The starting design is a 91-residue minibinder against a YhcH/YjgK/YiaL family protein from Synergistota. All structures and binding effects here are model predictions, and experiments could show otherwise.

Target: MIYDTIDNFIKELPKFLPRAAELSAFLAAAREKSFDELEGADFSPLDLRFGEYDTKPAEEIPFEAHKRYWDLQIVVEGEELIGYAPLESLSPKTPYDEENDVAFYEGEGQELKLARGLAILLAPWEGHRPGTSAGKTPRHVRKIVVKLPWRP

Starting design: MKASFIAKPNIVNSGDGDDSSSSSAHIFIRINPSVDADELLSKLKKKFNIVSSWRMELDDDDDDDVLIVLTVDSSSVDDDDDDIESILLEQ

This is the structural model for those sequences.
């Protein structure tokens, strides 16, 4: 997984990813614009998933991994913790769900902060646990996930 | 230039004090379509323990380069950038 500022991502990574020009434009906008402004803009053909939720304690959320896509996750409003673990350190909880491109896992990982100006890029089969907080008070989060194809 | 790359350590690998069996890195490679991607991957597989690989041929606009991403598993500090660079120079 790659965890860094959006500023550092823009400098180097987009040219090694599909839709480099569109991805760079989206990342530049995501540093400065509101969630509603980003949702109202056109970044086609990027596959953007807009999400909004309250965080939960880590013990209520399983780890997950995907098979078909890299996930570039960006919190634009609020903040959350995202857990990371190598998949080999986790115990399977559910079989792979082909329709939803997900499997769930149990285990422990490293906690990383997502907030404005930060990004995490997750490979397929990297375990992650998004949407948590350290305390019991829910935090409201507005997040965008860029789905980048893993295979043609 | 026919090929370029960037290596990004996994944050757990660069993360300070995991001694670890979980060390890994992602190697992002962009190659000109004149480069034999299958032969390049074969050479890289001889040098690295590749956990996963991804490949996409761009055919969009005026860009027909090949994108390759490798996840490599290494339990030690090493000179992997020099090895990758020498392999890429061979084309």
């Amino acid at each position: 997984m790659i965890y860094d500022t959006i500023d550092n991502f823009i400098k180097e990574l987009p040219k090694f990813l599909p839709r480099a020009a569109e991805l760079s434009a989206f990342l530049a906008a995501a540093r400065e614009k509101s969630f509603d402004e980003l949702e109202g803009a056109d970044f086609s053909p990027l596959d953007l998933r807009f999400g909004e939720y309250d965080t939960k304690p880590a013990e209520e959320i399983p780890f997950e991994a995907h098979k078909r896509y890299w996930d570039l996750q960006i919190v634009v409003e609020g903040e959350e913790l995202i857990g990371y673990a190598p998949l080999e350190s986790l115990s399977p909880k559910t079989p792979y769900d082909e329709e939803n491109d997900v499997a769930f896992y149990e285990g422990e990982g490293q906690e990383l902060k997502l907030a404005r100006g930060l990004a995490i890029l997750l490979a397929p089969w990297e375990g992650h646990r998004p949407g948590t907080s350290a305390g019991k008070t829910p935090r409201h989060v507005r997040k965008i996930v860029v789905k980048l194809p893993w295979r043609p | 230039m026919k090929a370029s790359f960037i290596a990004k350590p996994n944050i757990v690998n660069s993360g300070d004090g995991d001694d670890s069996s979980s060390s890994s890195a992602h190697i992002f490679i962009r190659i000109n379509p004149s480069v034999d991607a299958d032969e390049l991957l074969s050479k890289l597989k001889k040098k690295f323990n590749i956990v996963s690989s991804w490949r996409m041929e761009l055919d969009d606009d005026d860009d027909d380069d090949v994108l390759i991403v490798l996840t490599v598993d290494s339990s030690s500090v090493d000179d992997d950038d020099d090895d990758i660079e020498s392999i890429l120079l061979e084309q």

The binder lays its four-stranded sheet against the target. Its Phe28 sits among the target's Ile2, Leu13, Phe16, Leu17, Trp70 and Leu121. On one side, a binder loop runs along the target's N-terminal strand. On the other, the binder's third strand reaches target Pro18 and Trp150. Substitutions always refer to the binder.

## Candidate 1: I6K/I11K/D60Q

Ile6 rests on target Glu12 and Phe16, Ile11 rests on target Tyr3, and Asp60 forms a salt bridge with target Arg19. Following these substitutions, the predicted complex is less stable, and the binder cannot be placed reliably. Charging two nonpolar contacts while removing an ion pair may be responsible.

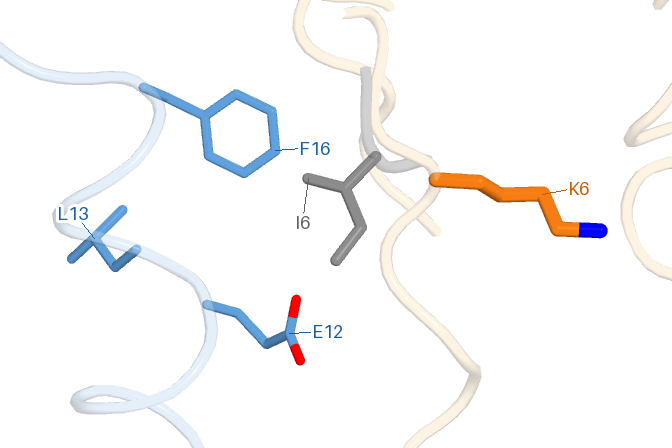
I6K near target Glu12, Leu13 and Phe16, with the old side chain gray, the new one orange and target residues blue. Dashes in these pictures mark polar contacts in a single prediction; some don't hold up in repeat predictions, and the text doesn't count them.

## Candidate 2: I6N/N10I/I11V

Alongside the nonpolar contacts of Ile6 and Ile11, Asn10 hydrogen-bonds to target Tyr84. Against the current lead, still the starting design, modelled binding is judged worse, with no dependable pose. Isoleucine cannot make that side-chain hydrogen bond, and asparagine offers target Phe16 little nonpolar surface.

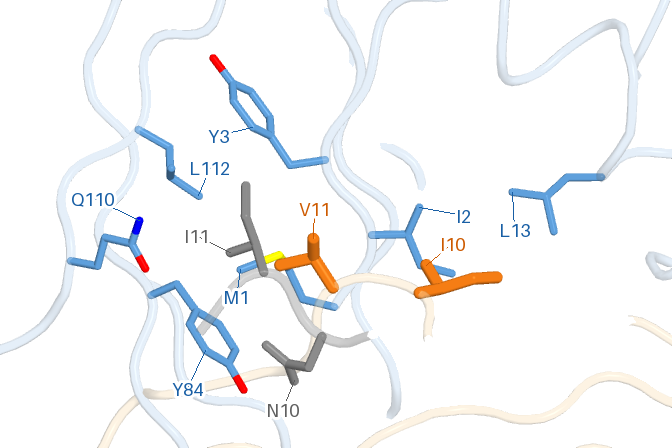
N10I/I11V laid onto the earlier pose, near target Ile2, Tyr3 and Tyr84.

## Candidate 3: K8S/P9G

Lys8 lies against target Ile2, while Pro9 grazes target Met1. Predicted binding deteriorates, and the placement becomes uncertain. Serine followed by glycine may leave the loop too flexible.

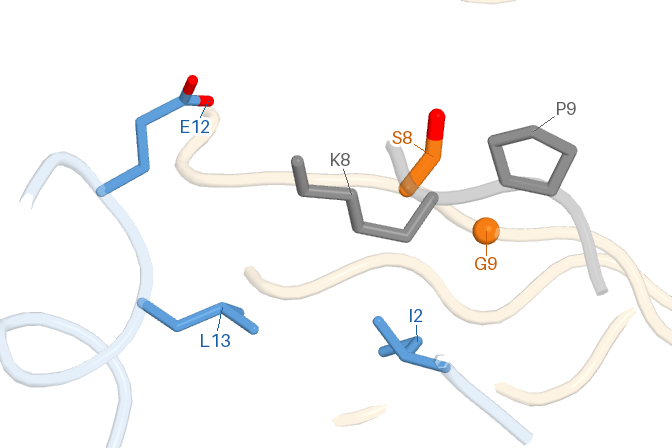
K8S/P9G laid onto the earlier pose, near target Ile2, Glu12 and Leu13.

## Candidate 4: I6R/P9F/N10I

These substitutions replace the residues meeting target Glu12 and Phe16 (Ile6), Met1 (Pro9) and Tyr84 (Asn10). The computed complex is less stable and has no well-defined arrangement. Position 6 again turns polar and position 10 nonpolar, and either could contribute.

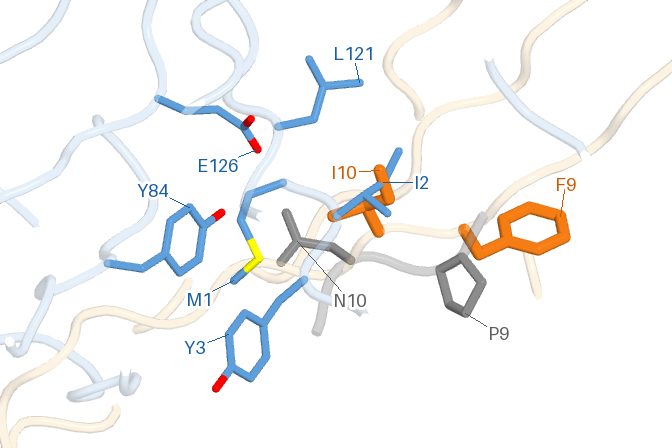
N10I/P9F laid onto the earlier pose, near target Met1, Tyr3 and Tyr84.

## Candidate 5: I11V/F28L/D60A

Phe28 fills the central hydrophobic patch, with Ile11 on target Tyr3 and Asp60 paired with target Arg19. Predicted binding is judged worse, and no trustworthy pose emerges. Leucine may underfill the patch, though the other two side chains also shrink.

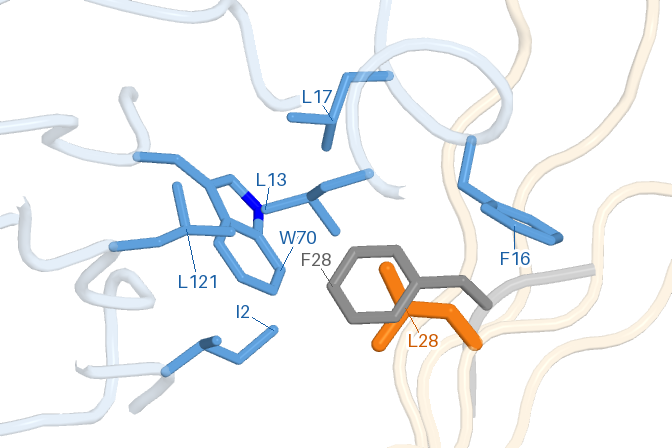
F28L among target Ile2, Leu13, Phe16, Trp70 and Leu121.

## Candidate 6: F28Y/R30N

Next to the central Phe28, Arg30 leans on target Phe16 and hydrogen-bonds to the backbone of target Lys15. Binding is expected to deteriorate, and the docking is unresolved. Tyrosine would bring a hydroxyl into nonpolar surroundings, and asparagine may be too short to replace arginine.

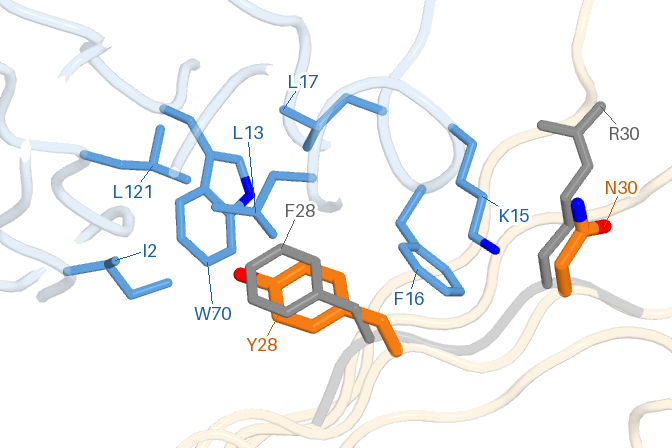
F28Y/R30N laid onto the earlier pose, near target Lys15, Phe16 and Trp70.

## Candidate 7: S4P/F5L

Ser4 contacts target Phe16, which Phe5 only brushes. The modelled complex is less stable, with the binder's position in doubt. Proline lacks a backbone NH and may disturb the first strand.

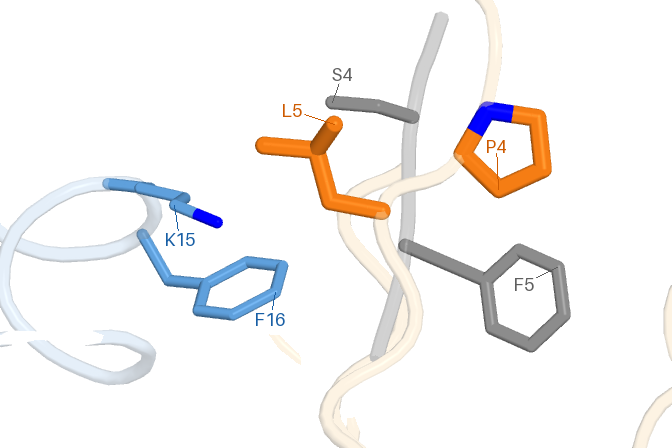
S4P/F5L beside target Lys15 and Phe16.

## Candidate 8: F5Y/I6L/R55Q

Ile6 sits on target Glu12 and Phe16, while Phe5 and Arg55 skim target Phe16 and Pro152, respectively. Predicted binding is judged about equivalent, so the current lead stays.

Leu6 adds target Leu13, and binder Trp54 picks up target Trp125. Tyr5 remains marginal and Gln55 makes no lasting contact. Position 6 appears to tolerate another hydrophobic residue.

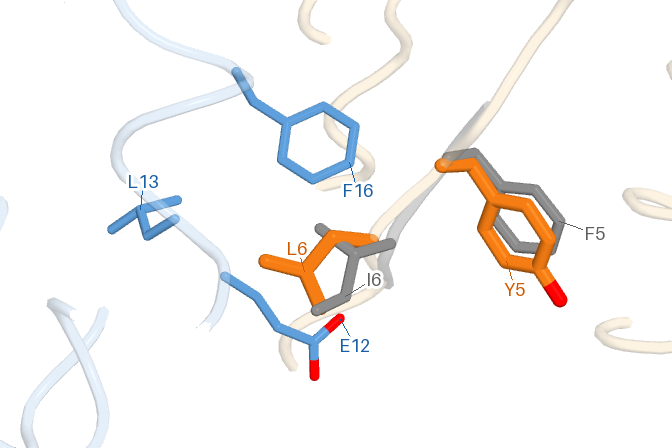
F5Y/I6L beside target Glu12, Leu13 and Phe16.

## Candidate 9: K8A/D16P/V69I

Lys8 touches target Ile2, Val69 touches target Trp70, and Asp16 has no regular partner. Computed binding deteriorates, leaving no reliable pose. A larger residue may crowd target Trp70, but no substitution is tested alone.

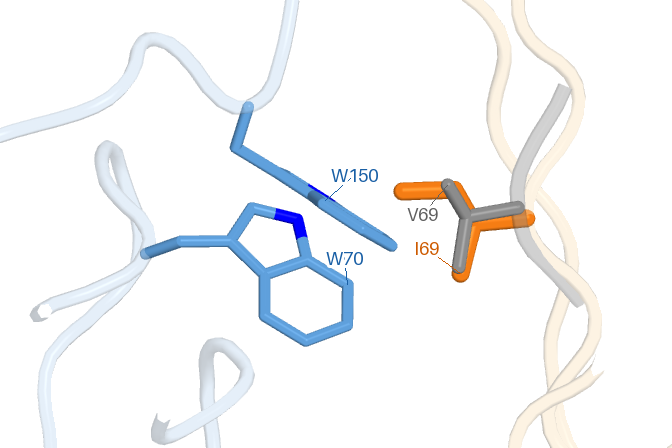
V69I laid onto the earlier pose, near target Trp70 and Trp150.

## Candidate 10: S22V/M56L/V69F

Ser22 grazes target Pro86, Met56 rests on target Pro18, and Val69 meets target Trp70. The predicted complex is less stable and its geometry is uncertain. Extra bulk at position 69 is again a possible cause.

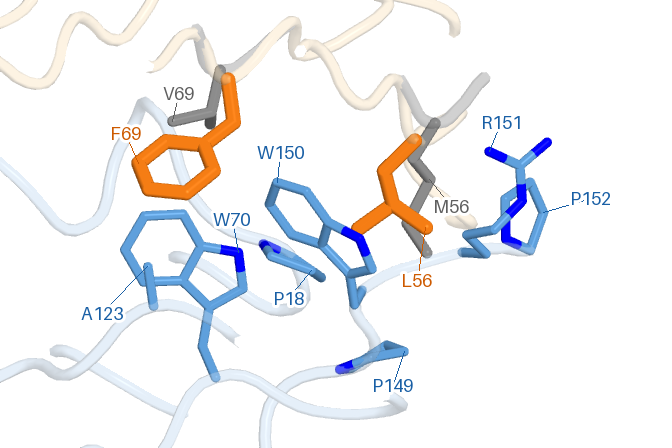
M56L/V69F laid onto the earlier pose, near target Pro18, Trp70 and Trp150.

## Candidate 11: D16P/M56Q/T71R

Met56 lies on target Pro18, whereas Asp16 and Thr71 have no persistent target contacts. Modelled binding is judged far better, and this becomes the current lead.

The pose shifts. Gln56 hydrogen-bonds to target Trp70 and the backbone of Pro149, and lies against Trp150 and Arg151. Arg71 forms a salt bridge with target Glu88, while Pro16 stays off the interface. Binder Glu57 gains a backbone hydrogen bond to target Arg151, and binder His26 loses its hold on target Met1 and Ile2. The new polar anchors plausibly drive the gain together.

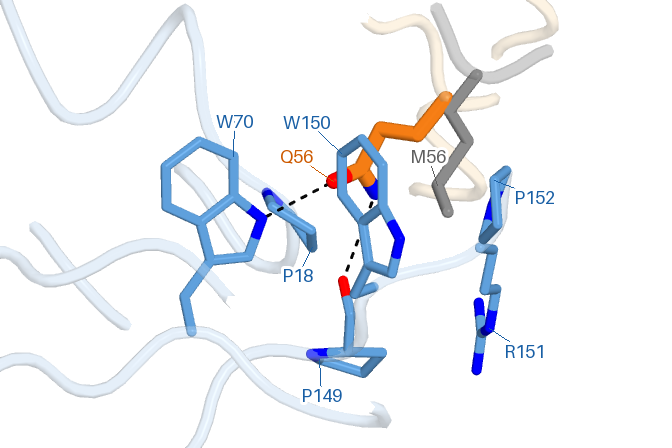
M56Q near target Trp70, Pro149, Trp150 and Arg151, with the old binder laid onto the new pose.

## Candidate 12: E57L/L67I/V69M

Glu57 pairs with target Arg151 backbone to backbone. Leu67 contacts target Phe16 and Trp70, and Val69 contacts target Trp70 and Trp125. Predicted binding deteriorates sharply.

Leu57 keeps the backbone bond and Met69 adds target Trp150, but Ile67 loses target Trp70. The fit around that tryptophan may matter more than extra contact nearby.

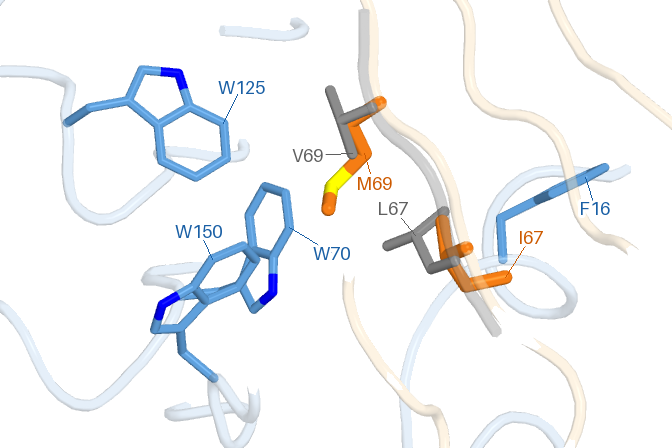
L67I/V69M against target Phe16, Trp70, Trp125 and Trp150.

## Candidate 13: I6Y/H26D

Ile6 now touches target Glu12, Leu13 and Phe16, while His26 only skims target Met1, Trp125 and Glu126. Following these substitutions, the computed complex is more stable, and both are carried forward.

Tyr6 keeps those contacts and reaches target Ile2. Asp26 hydrogen-bonds to the backbone of target Met1 but sits near the like-charged Glu126. Binder Arg71 switches from target Glu88 to Glu126, perhaps easing that repulsion, and binder Asp59 pairs with target Arg19. Either the broader ring or the new hydrogen bond could explain the gain.

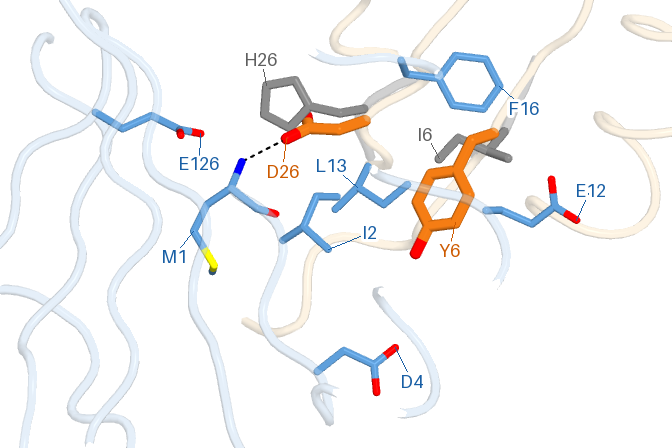
I6Y/H26D near target Met1, Ile2, Leu13, Phe16 and Glu126.

## Candidate 14: R55Y/Q56M/L58R

Arg55 brushes the target's C-terminal residues, Gln56 hydrogen-bonds to target Trp70 and Pro149, and Leu58 covers target Leu17 and Pro18. Predicted binding is judged far worse.

Tyr55 engages target Arg151, but Met56 offers only nonpolar contact with target Pro18 and Trp70, and Arg58 finds no stable partner. Losing both the glutamine's hydrogen bonds and the leucine's packing probably accounts for the drop.

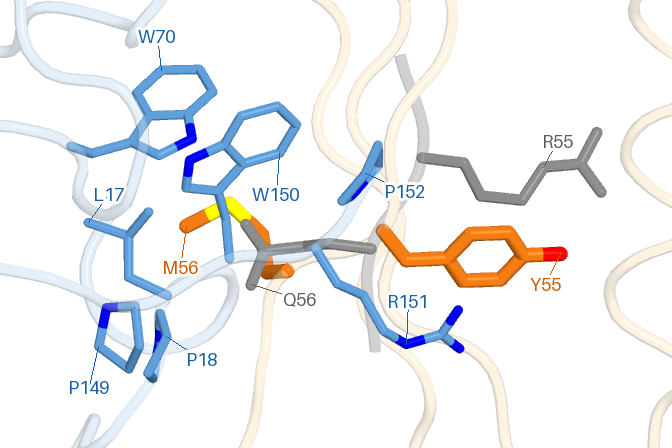
R55Y/Q56M near target Pro18, Trp70, Pro149 and Arg151.

## Candidate 15: F5V/Y6Q/F28I

Phe5 is peripheral, while Tyr6 and Phe28 share target Ile2, Leu13 and Phe16. Binding is expected to deteriorate greatly, and the binder has no credible placement. Removing both rings likely leaves the hydrophobic patch poorly covered.

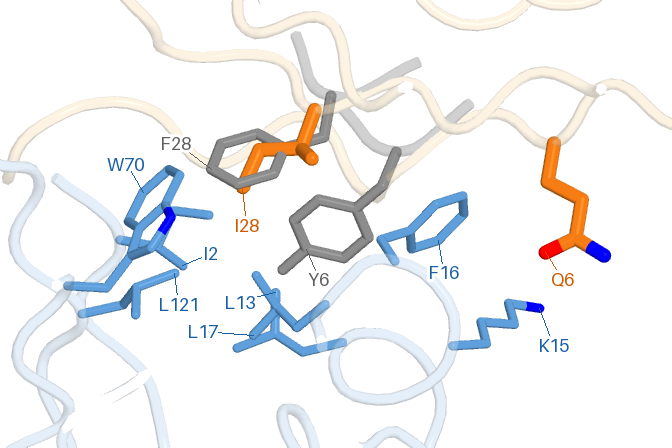
Y6Q/F28I near target Ile2, Leu13, Phe16 and Trp70.

## Candidate 16: K8A/P9K/E57P

Lys8 touches target Ile2 and forms a salt bridge with target Asp4. Pro9 has no consistent contact, and Glu57 keeps its backbone bond to target Arg151. The predicted complex is more stable, making this the current lead.

Ala8 retains target Ile2, Lys9 grazes target Asp4, and Pro57 loses the backbone bond. The salt bridge from binder Asp59 to target Arg19 also disappears. These contacts do not explain the improvement. K8A, like D16P, also appeared in candidate 9, which suggests V69I as the liability there, although the backgrounds differ.

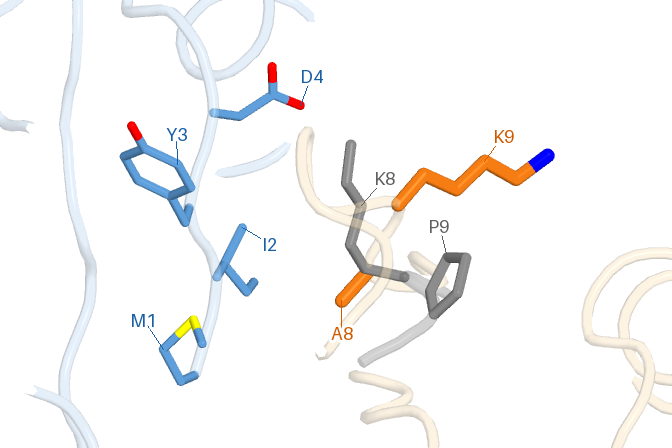
K8A/P9K beside target Met1, Ile2, Tyr3 and Asp4.

## The final design

Candidate 16 is the best overall. It carries I6Y/K8A/P9K/D16P/H26D/M56Q/E57P/T71R, has a confidently modelled interface, and is predicted to bind far better than the start.

Final design: MKASFYAAKNIVNSGPGDDSSSSSADIFIRINPSVDADELLSKLKKKFNIVSSWRQPLDDDDDDDVLIVLRVDSSSVDDDDDDIESILLEQ

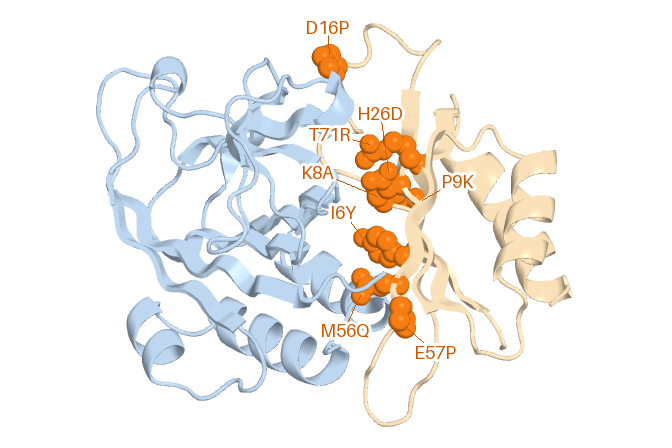
The final complex, with the target pale blue, the binder pale orange and side chains that differ from the start as orange spheres.

## What the target wants

The predictions favor aromatic cover for the patch around target Ile2 and Phe16, with phenylalanine at binder position 28 and tyrosine at 6. Leu58, Leu67, Val69 and Trp54 extend the binder's nonpolar surface across target Pro18, Trp70 and Trp125.

Around this core they favor polar anchors: Gln56 for target Trp70 and Pro149, Arg71 for a nearby target glutamate, and Asp26 and Arg30 for the target backbone at Met1 and Lys15. Binder Asn10 and Ile11 secure target Tyr3.

Since substitutions always came in groups, the cautions are inferences. The predictions argue against charged or amide side chains at binder position 6, replacing Phe28, enlarging Val69, putting proline at 4, and giving up Gln56 and Leu58 together.